Scientist: The target is a bacterial EVE domain-containing protein: MAFWLVKTEPHVFAIQDFLRMPDRVSGWDGVRNYQARNNLRAMSLGDEVFLYHSNVKERGIVGLATVVREAYPDETALDPGSASFDPRSDRANPRWYQVDLQLVEIFPRVLELGFLKTVPELASMVLLSKAGQRLSVQPVTGEEFRIIRGLG
The starting nanobody is: QVQLVESGGGSVQAGGSLRLSCAASGSIFSMNAMGWYRQAPGKQRELVAAISLSGYPIYADFVKGRFTISRDNAKNTVYLQMNSLKPEDTAVYYCKAIIEVDEPLYELEDYWGQGTQVTVSS

Predicted complex (target, then binder):
Amino acid sequence: MAFWLVKTEPHVFAIQDFLRMPDRVSGWDGVRNYQARNNLRAMSLGDEVFLYHSNVKERGIVGLATVVREAYPDETALDPGSASFDPRSDRANPRWYQVDLQLVEIFPRVLELGFLKTVPELASMVLLSKAGQRLSVQPVTGEEFRIIRGLG
Amino acid sequence: QVQLVESGGGSVQAGGSLRLSCAASGSIFSMNAMGWYRQAPGKQRELVAAISLSGYPIYADFVKGRFTISRDNAKNTVYLQMNSLKPEDTAVYYCKAIIEVDEPLYELEDYWGQGTQVTVSS
């Protein structure tokens, strides 16, 4: 079992939006960074995924989801009407992939980015690195996962 | 440029109390989380207590209800009330502040104080 973190801007898709979805499952589309895409492709069924709300004042980890469908081509890349359209995408050779995530838990409070930076055992977490601040799909270690679960 | 200044350290007998303060000053856009850490000789620096922007505290297990962290956002200050002190609490105590340098992109910077000595005699 592997552990991950995915970022979303809550005005686009908030963790609460899962509550309106059938079976509380959403496709995780629109990823347009190659390293983030490669991380999606590395996910397996049952992997556990933190949701992180970005681009807001109270930015941080807001809950947990699980992978219920492994990576498959992201059709939004082929739709000119989509905000995630990529005119270089080709149906025969897809550049972009998505997974399906199912909501497990909404945490009772936001585990804020700044607060996570106060926890020494998380110091090496990708999320807390400069590179990780711009990476919308990233790995989490089993130890980091357990620490964060104990905070939530 | 941001500066953290700790105060309130000193010597006290076991069972006594101290209150540490740490004030942040300088070019601060926004204060985020703050915390207290300690380092005894020959040991690694360890978390004592941290407090989130919204005021939610966490404590290390060794605190066991003896210490209380609090913050005053108007003064950009964090406090650590230390009660029932034990000789094992002897260490240099450091303040840490997580400060938002610029609103865009949510970049957070870590700032440390110089440390204040706490000595608890048996």
């Amino acid at each position: 079992m592997a552990f991950w973190l995915v970022k979303t801007e809550p005005h686009v898709f908030a963790i609460q939006d899962f509550l309106r979805m059938p079976d509380r499952v959403s496709g995780w589309d629109g990823v347009r960074n190659y390293q983030a895409r490669n991380n999606l492709r590395a996910m397996s069924l049952g992997d556990e995924v933190f949701l992180y709300h970005s681009n807001v004042k109270e930015r941080g980890i807001v809950g947990l989801a699980t992978v219920v469908r492994e990576a498959y081509p992201d059709e939004t890349a082929l739709d000119p009407g989509s905000a995630s359209f990529d005119p270089r995408s080709d149906r025969a050779n897809p550049r972009w992939y998505q997974v399906d995530l199912q909501l497990v838990e909404i945490f009772p409070r936001v585990l804020e980015l700044g607060f996570l930076k106060t926890v020494p055992e998380l110091a090496s977490m990708v999320l807390l690195s400069k590179a990780g601040q711009r990476l919308s799909v990233q790995p989490v270690t089993g130890e980091e996962f357990r620490i964060i679960r104990g905070l939530g | 440029q941001v500066q953290l200044v700790e105060s309130g350290g000193g010597s006290v007998q076991a069972g006594g109390s101290l209150r540490l303060s740490c004030a942040a000053s300088g070019s601060i856009f926004s204060m985020n989380a703050m915390g207290w850490y300690r380092q005894a000789p020959g040991k690694q620096r360890e978390l004592v207590a941290a407090i989130s922007l919204s005021g939610y505290p966490i404590y290390a297990d060794f605190v066991k209800g003896r210490f209380t962290i609090s913050r005053d956002n108007a003064k950009n200050t964090v406090y650590l009330q230390m009660n029932s002190l034990k000789p094992e609490d002897t260490a240099v105590y450091y303040c840490k502040a997580i400060i938002e340098v610029d609103e865009p992109l949510y970049e957070l910077e870590d700032y440390w104080g110089q440390g204040t000595q706490v000595t608890v005699s048996s």

Colleague: All the structures and outcomes here are model predictions, and none has been checked by experiment.

Scientist: The first step is N32S, numbering straight along the chain. The binder's N32, in CDR1, only grazes the target's E112, G114 and F115. What happens?

Colleague: It is predicted to be very damaging, and the model cannot place the binder reliably. Such light contacts don't explain that, though asparagine may help shape the loop.

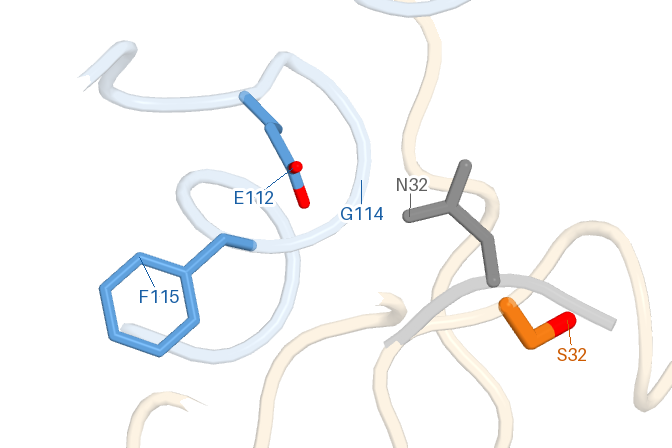
N32S beside the target's E112, G114 and F115, with the old side chain gray, the new one orange and target residues blue. Throughout, dashed lines are the polar contacts of just the one model drawn; the text goes by what most predictions agree on, which may be fewer bonds.

Scientist: What about I98L in CDR3? The isoleucine rests against the target's K117.

Colleague: That ranks far worse, with no dependable pose. Leucine is just as large and hydrophobic but branches farther from the backbone, so shape probably matters here.

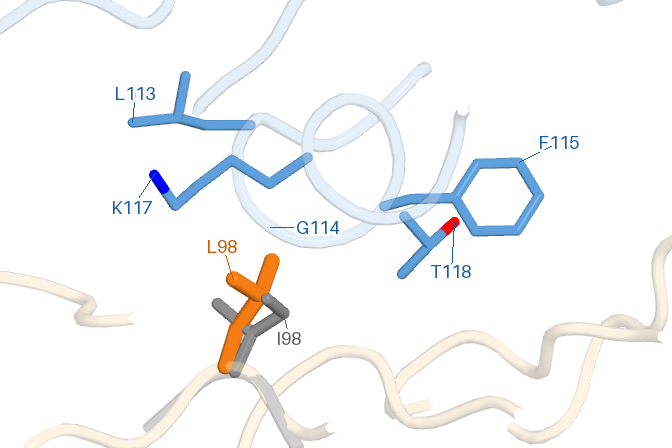
I98L with the target's L113, G114, F115, K117 and T118.

Scientist: Next come S52I and Y56W in CDR2. Both old residues lie against the target's F115, and Y56 also meets R109.

Colleague: The pair ranks worse. I52 touches the target's E112 and F115, but W56 finds no lasting contact and the binder shifts. Its L53 reaches K57 and its S54 hydrogen-bonds to E112, while L47 leaves P120, I58 leaves L151 and L108 leaves K117. The added bulk may push the binder out of place.

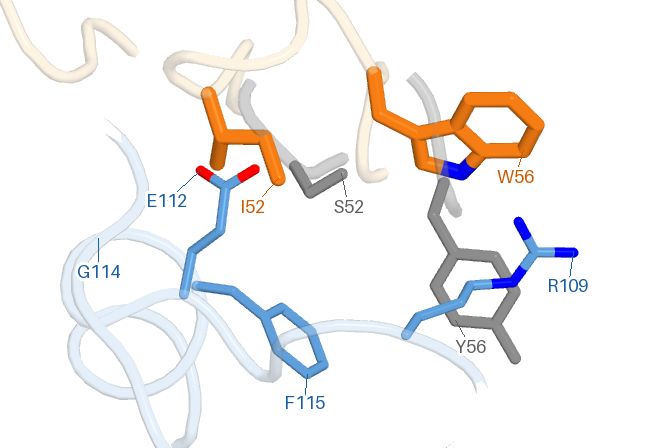
S52I and Y56W with the target's R109, E112, G114 and F115.

Scientist: And I51F with Y106L? I51 in CDR2 brushes the target's F115. Y106 in CDR3 leans on the target's V56 and R59, with a backbone hydrogen bond to R59.

Colleague: They give a large predicted loss, and the docking becomes uncertain. Phenylalanine may crowd the binder's fold, or leucine may poorly replace a flat ring against arginine.

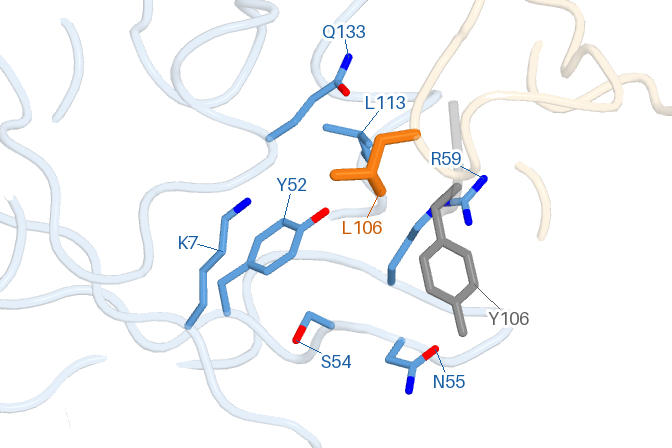
Y106L near target residues including S54, N55, R59 and L113.

Scientist: Suppose we combine Y106D with L108S, whose leucine sits against the target's L113 and K117?

Colleague: By the model, that is much less likely to bind, and no clear pose emerges. Aspartate might seem to suit the target's R59, but both changes strip away nonpolar surface that probably seats CDR3.

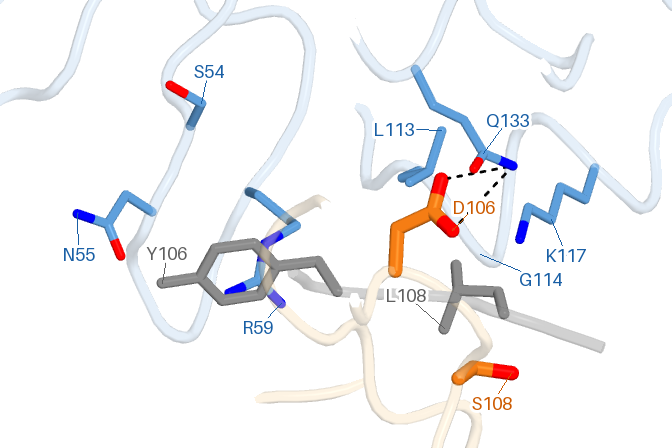
Y106D and L108S near target residues including R59, L113 and K117.

Scientist: How does I51S fare alone, given the isoleucine's faint contact with the target's F115?

Colleague: It ranks far worse and has no reliable placement. This position usually points into a nanobody's core, so I suspect a small polar residue undermines the support for CDR2.

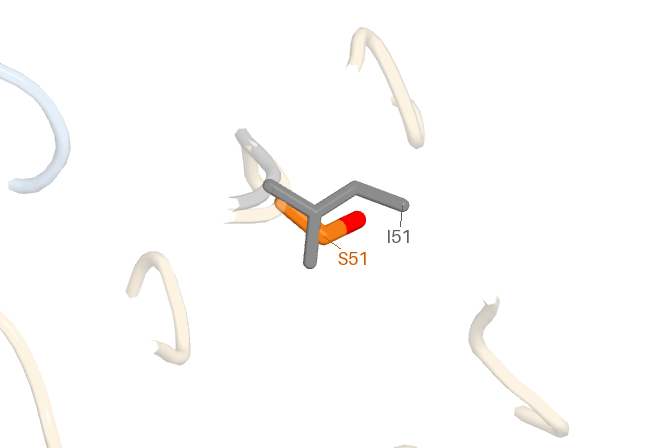
I51S, with no target residue near enough to be drawn.

Scientist: Now take S52A and L105F. S52 lies against the target's F115, while L105 in CDR3 has no consistent contact.

Colleague: This is predicted to be advantageous, and both changes enter the parent sequence. A52 still meets F115, and F105 has no stable partner on the target. Dropping a hydroxyl beside an aromatic ring could help, but the contacts don't reveal which change is responsible.

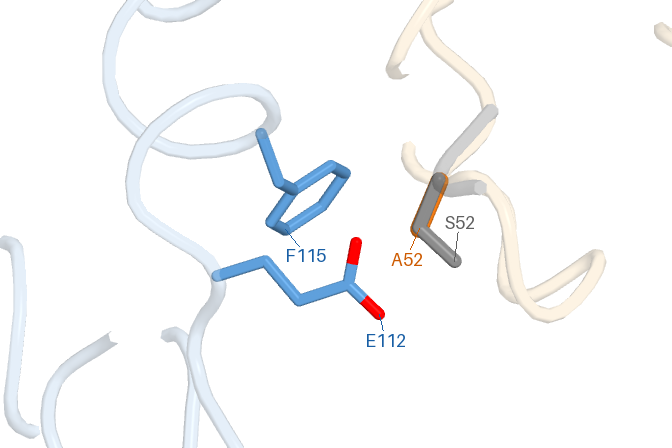
S52A beside the target's E112 and F115.

Scientist: What does L108D do? In the new parent sequence, L108 nestles against the target's R59, L113 and K117.

Colleague: The predicted loss is large, with no trustworthy pose. Despite the two positive neighbors, this spot probably needs a hydrophobic group against L113 and the carbon stems of arginine and lysine.

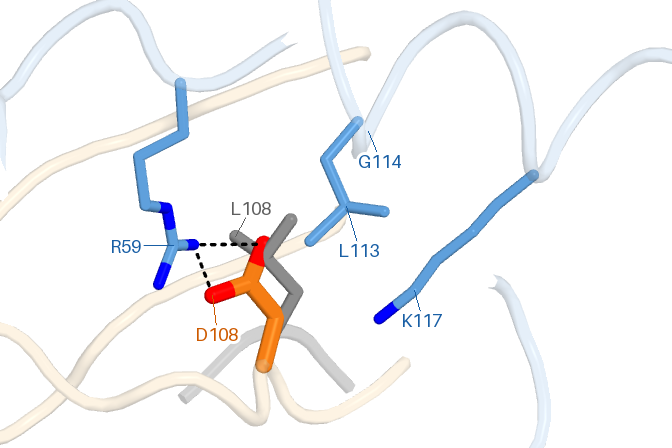
L108D among the target's R59, L113, G114 and K117.

Scientist: Consider I98V with D110F. I98 now touches the target's G114 and K117, and D110 in CDR3 forms a salt bridge with that lysine.

Colleague: Together they rank far worse, and the model settles on no pose. Valine trims the packing and phenylalanine cannot form the salt bridge, so both supports for K117 may suffer.

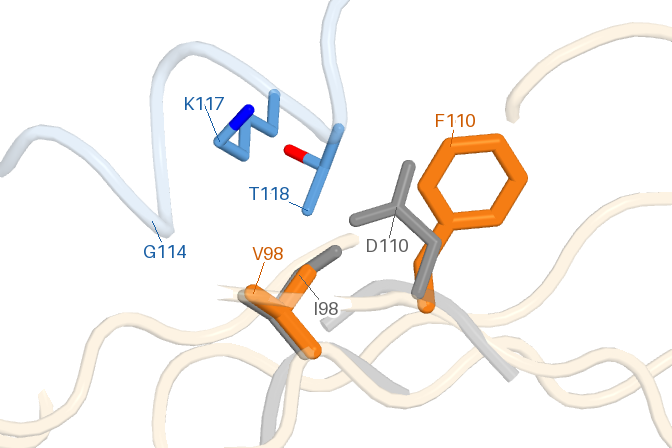
I98V and D110F with the target's G114, K117 and T118.

Scientist: And I51Y with Y56G? I51 still just skims the target's F115, while Y56 covers R109 and F115.

Colleague: The pair is predicted to be highly damaging and leaves the placement unresolved. Glycine removes the ring entirely, and tyrosine may not fit where the inward-facing isoleucine does.

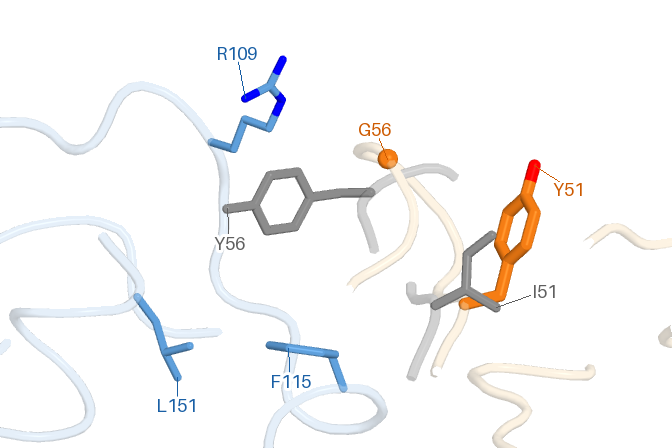
Y56G and I51Y with the target's R109, F115 and L151.

Scientist: Another step pairs Y56K with Y106E. Y56 has those same partners, but Y106 now only grazes the target's R59.

Colleague: That is far less likely to bind, by the model, with no convincing pose. Lysine would put a positive charge near the target's R109, which could repel it, though the glutamate may also contribute.

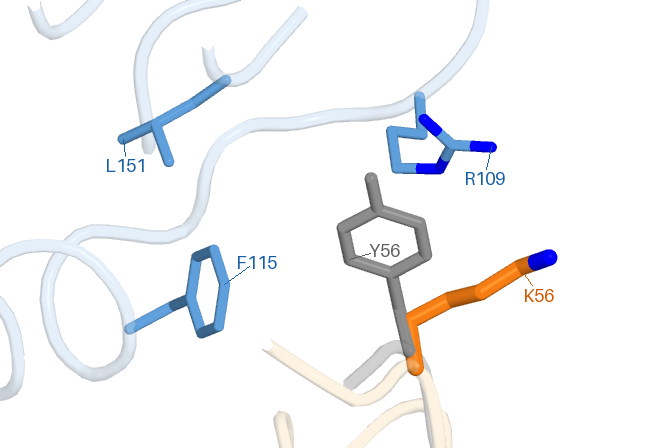
Y56K with the target's R109, F115 and L151.

Scientist: What if Y56I, at that R109 and F115 contact, comes with E107D? E107 in CDR3 makes only marginal contact with the target's R59.

Colleague: It ranks much worse, and the binding arrangement is unclear. Hydrophobicity may not be enough without tyrosine's flat face, but the shorter acid could share the blame.

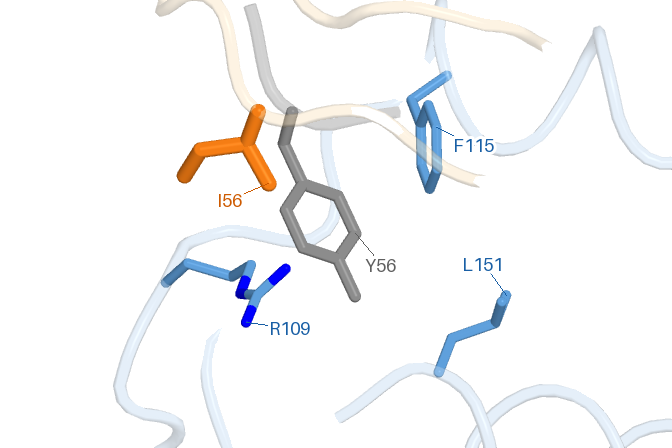
Y56I with the target's R109, F115 and L151.

Scientist: How about A50W and Y106H? A50 in CDR2 sits against the target's T118, and Y106 lightly touches R59.

Colleague: They bring a steep predicted loss and no firm pose. Tryptophan probably cannot fit where a methyl group meets T118, although the histidine's effect isn't separated.

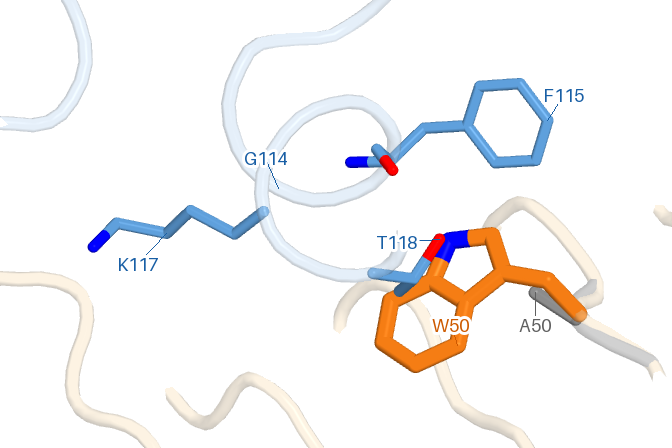
A50W with the target's G114, F115, K117 and T118.

Scientist: Going smaller, A50G with Y56S changes the residues facing the target's T118, R109 and F115. What then?

Colleague: This is predicted to be severely damaging, with the binder's position in doubt. Both changes remove packing surface, perhaps leaving CDR2 too little to rest on.

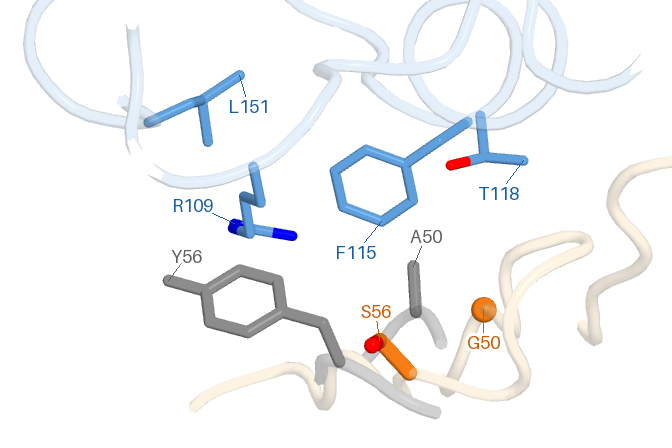
Y56S and A50G with the target's R109, F115, T118 and L151.

Scientist: Next is A52S with I58M. A52 touches the target's F115, and I58 in CDR2 bridges F115 and L151.

Colleague: These are predicted to be tolerated, ranking about level, so the parent sequence stays. S52 and M58 both meet F115, but M58 misses L151, and the binder's Y56 loses F115. Flexible methionine seems an adequate hydrophobic substitute, and the small serine still fits.

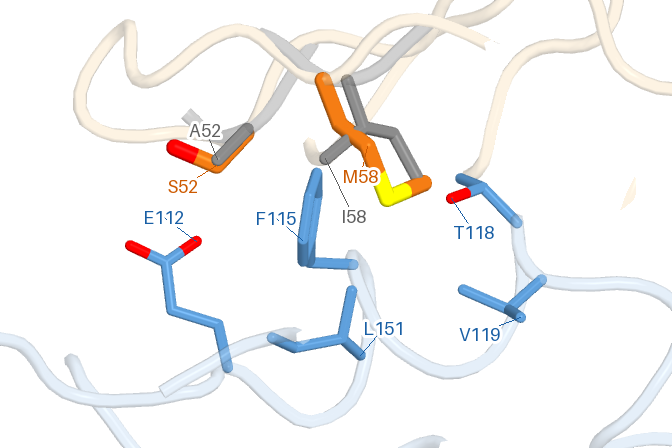
I58M and A52S near target residues including F115, V119 and L151.

Scientist: What about A33G and L108G? A33 in CDR1 lies on the target's G114 and F115, and L108 on R59, L113 and K117.

Colleague: They rank far worse, with no credible pose. Two glycines remove nonpolar contacts and may also loosen the backbone.

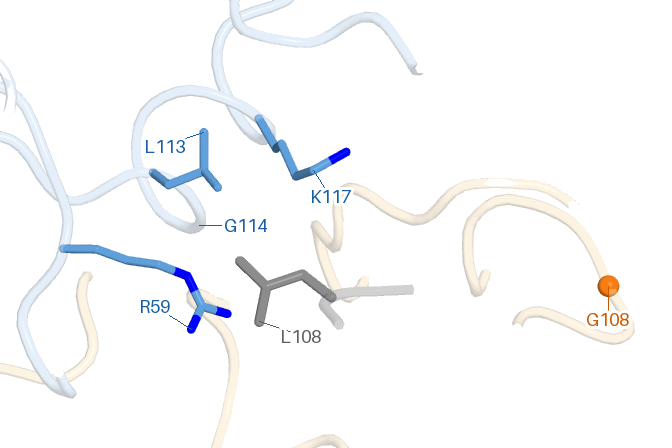
L108G among the target's R59, L113, G114 and K117.

Scientist: And I58L alone, where isoleucine spans the target's F115 and L151?

Colleague: That is a predicted gain, and it joins the parent sequence. L58 keeps both partners, although the binder's A33 loses F115. Leucine's branching may fit this hydrophobic patch more comfortably.

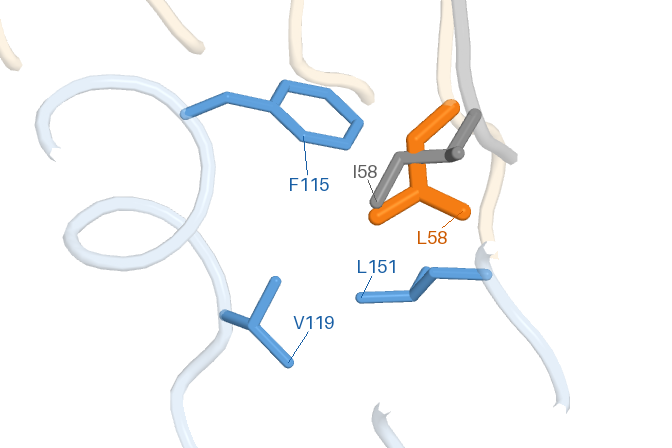
I58L with the target's F115, V119 and L151.

Scientist: Then there are M31L and M34A in CDR1. Neither methionine keeps any regular contact with the target.

Colleague: The pair ranks better and is carried forward. L31 makes no lasting contact, and A34 only brushes the target's T118. That hardly explains the gain, which may come from how CDR1 settles.

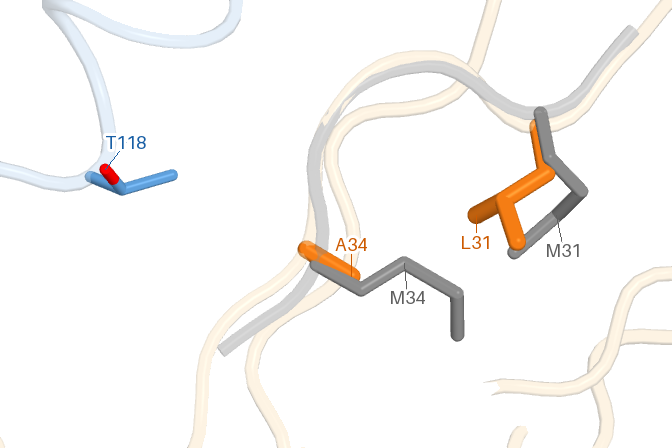
M34A and M31L with the target's T118.

Scientist: Which design is best overall?

Colleague: The one carrying M31L, M34A, S52A, I58L and L105F. It ranks far better than the start, with a confidently predicted interface: QVQLVESGGGSVQAGGSLRLSCAASGSIFSLNAAGWYRQAPGKQRELVAAIALSGYPLYADFVKGRFTISRDNAKNTVYLQMNSLKPEDTAVYYCKAIIEVDEPFYELEDYWGQGTQVTVSS

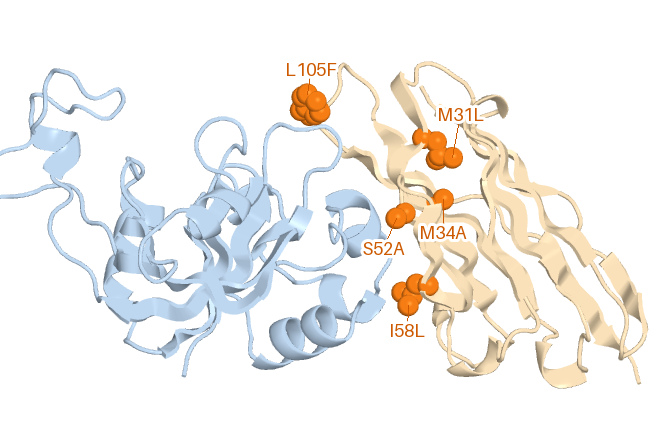
The whole final complex, with the target pale blue, the binder pale orange and side chains that differ from the start as orange spheres.

Scientist: So what does this target want from a binder?

Colleague: The predictions favor close, mostly nonpolar packing along the target's helical stretch from L113 to P120. Its F115 takes a small residue at binder position 52, leucine at 58, which also reaches L151, and tyrosine at 56, which also covers R109. Binder A33 and A50 fit against G114 and T118, and framework L47 against P120. The target's K117 is held by I98, L108 and a salt bridge from D110.

Polar contacts complete the modelled interface. Binder Y37 and K96 hydrogen-bond to the backbone of T118 and K117, the L53 backbone and S54 bond to E112, and E100 pairs with R59. In this design, F105 also lies against the target's N55, V56 and K57.

The predictions argue against an acid at binder position 108, leucine at 98, and serine at 32 or 51, even though those last two positions hardly touch the target. With less certainty, since the changes come in pairs, they also favor keeping Y56, Y106 and D110 and avoiding bulk at 50 and 52.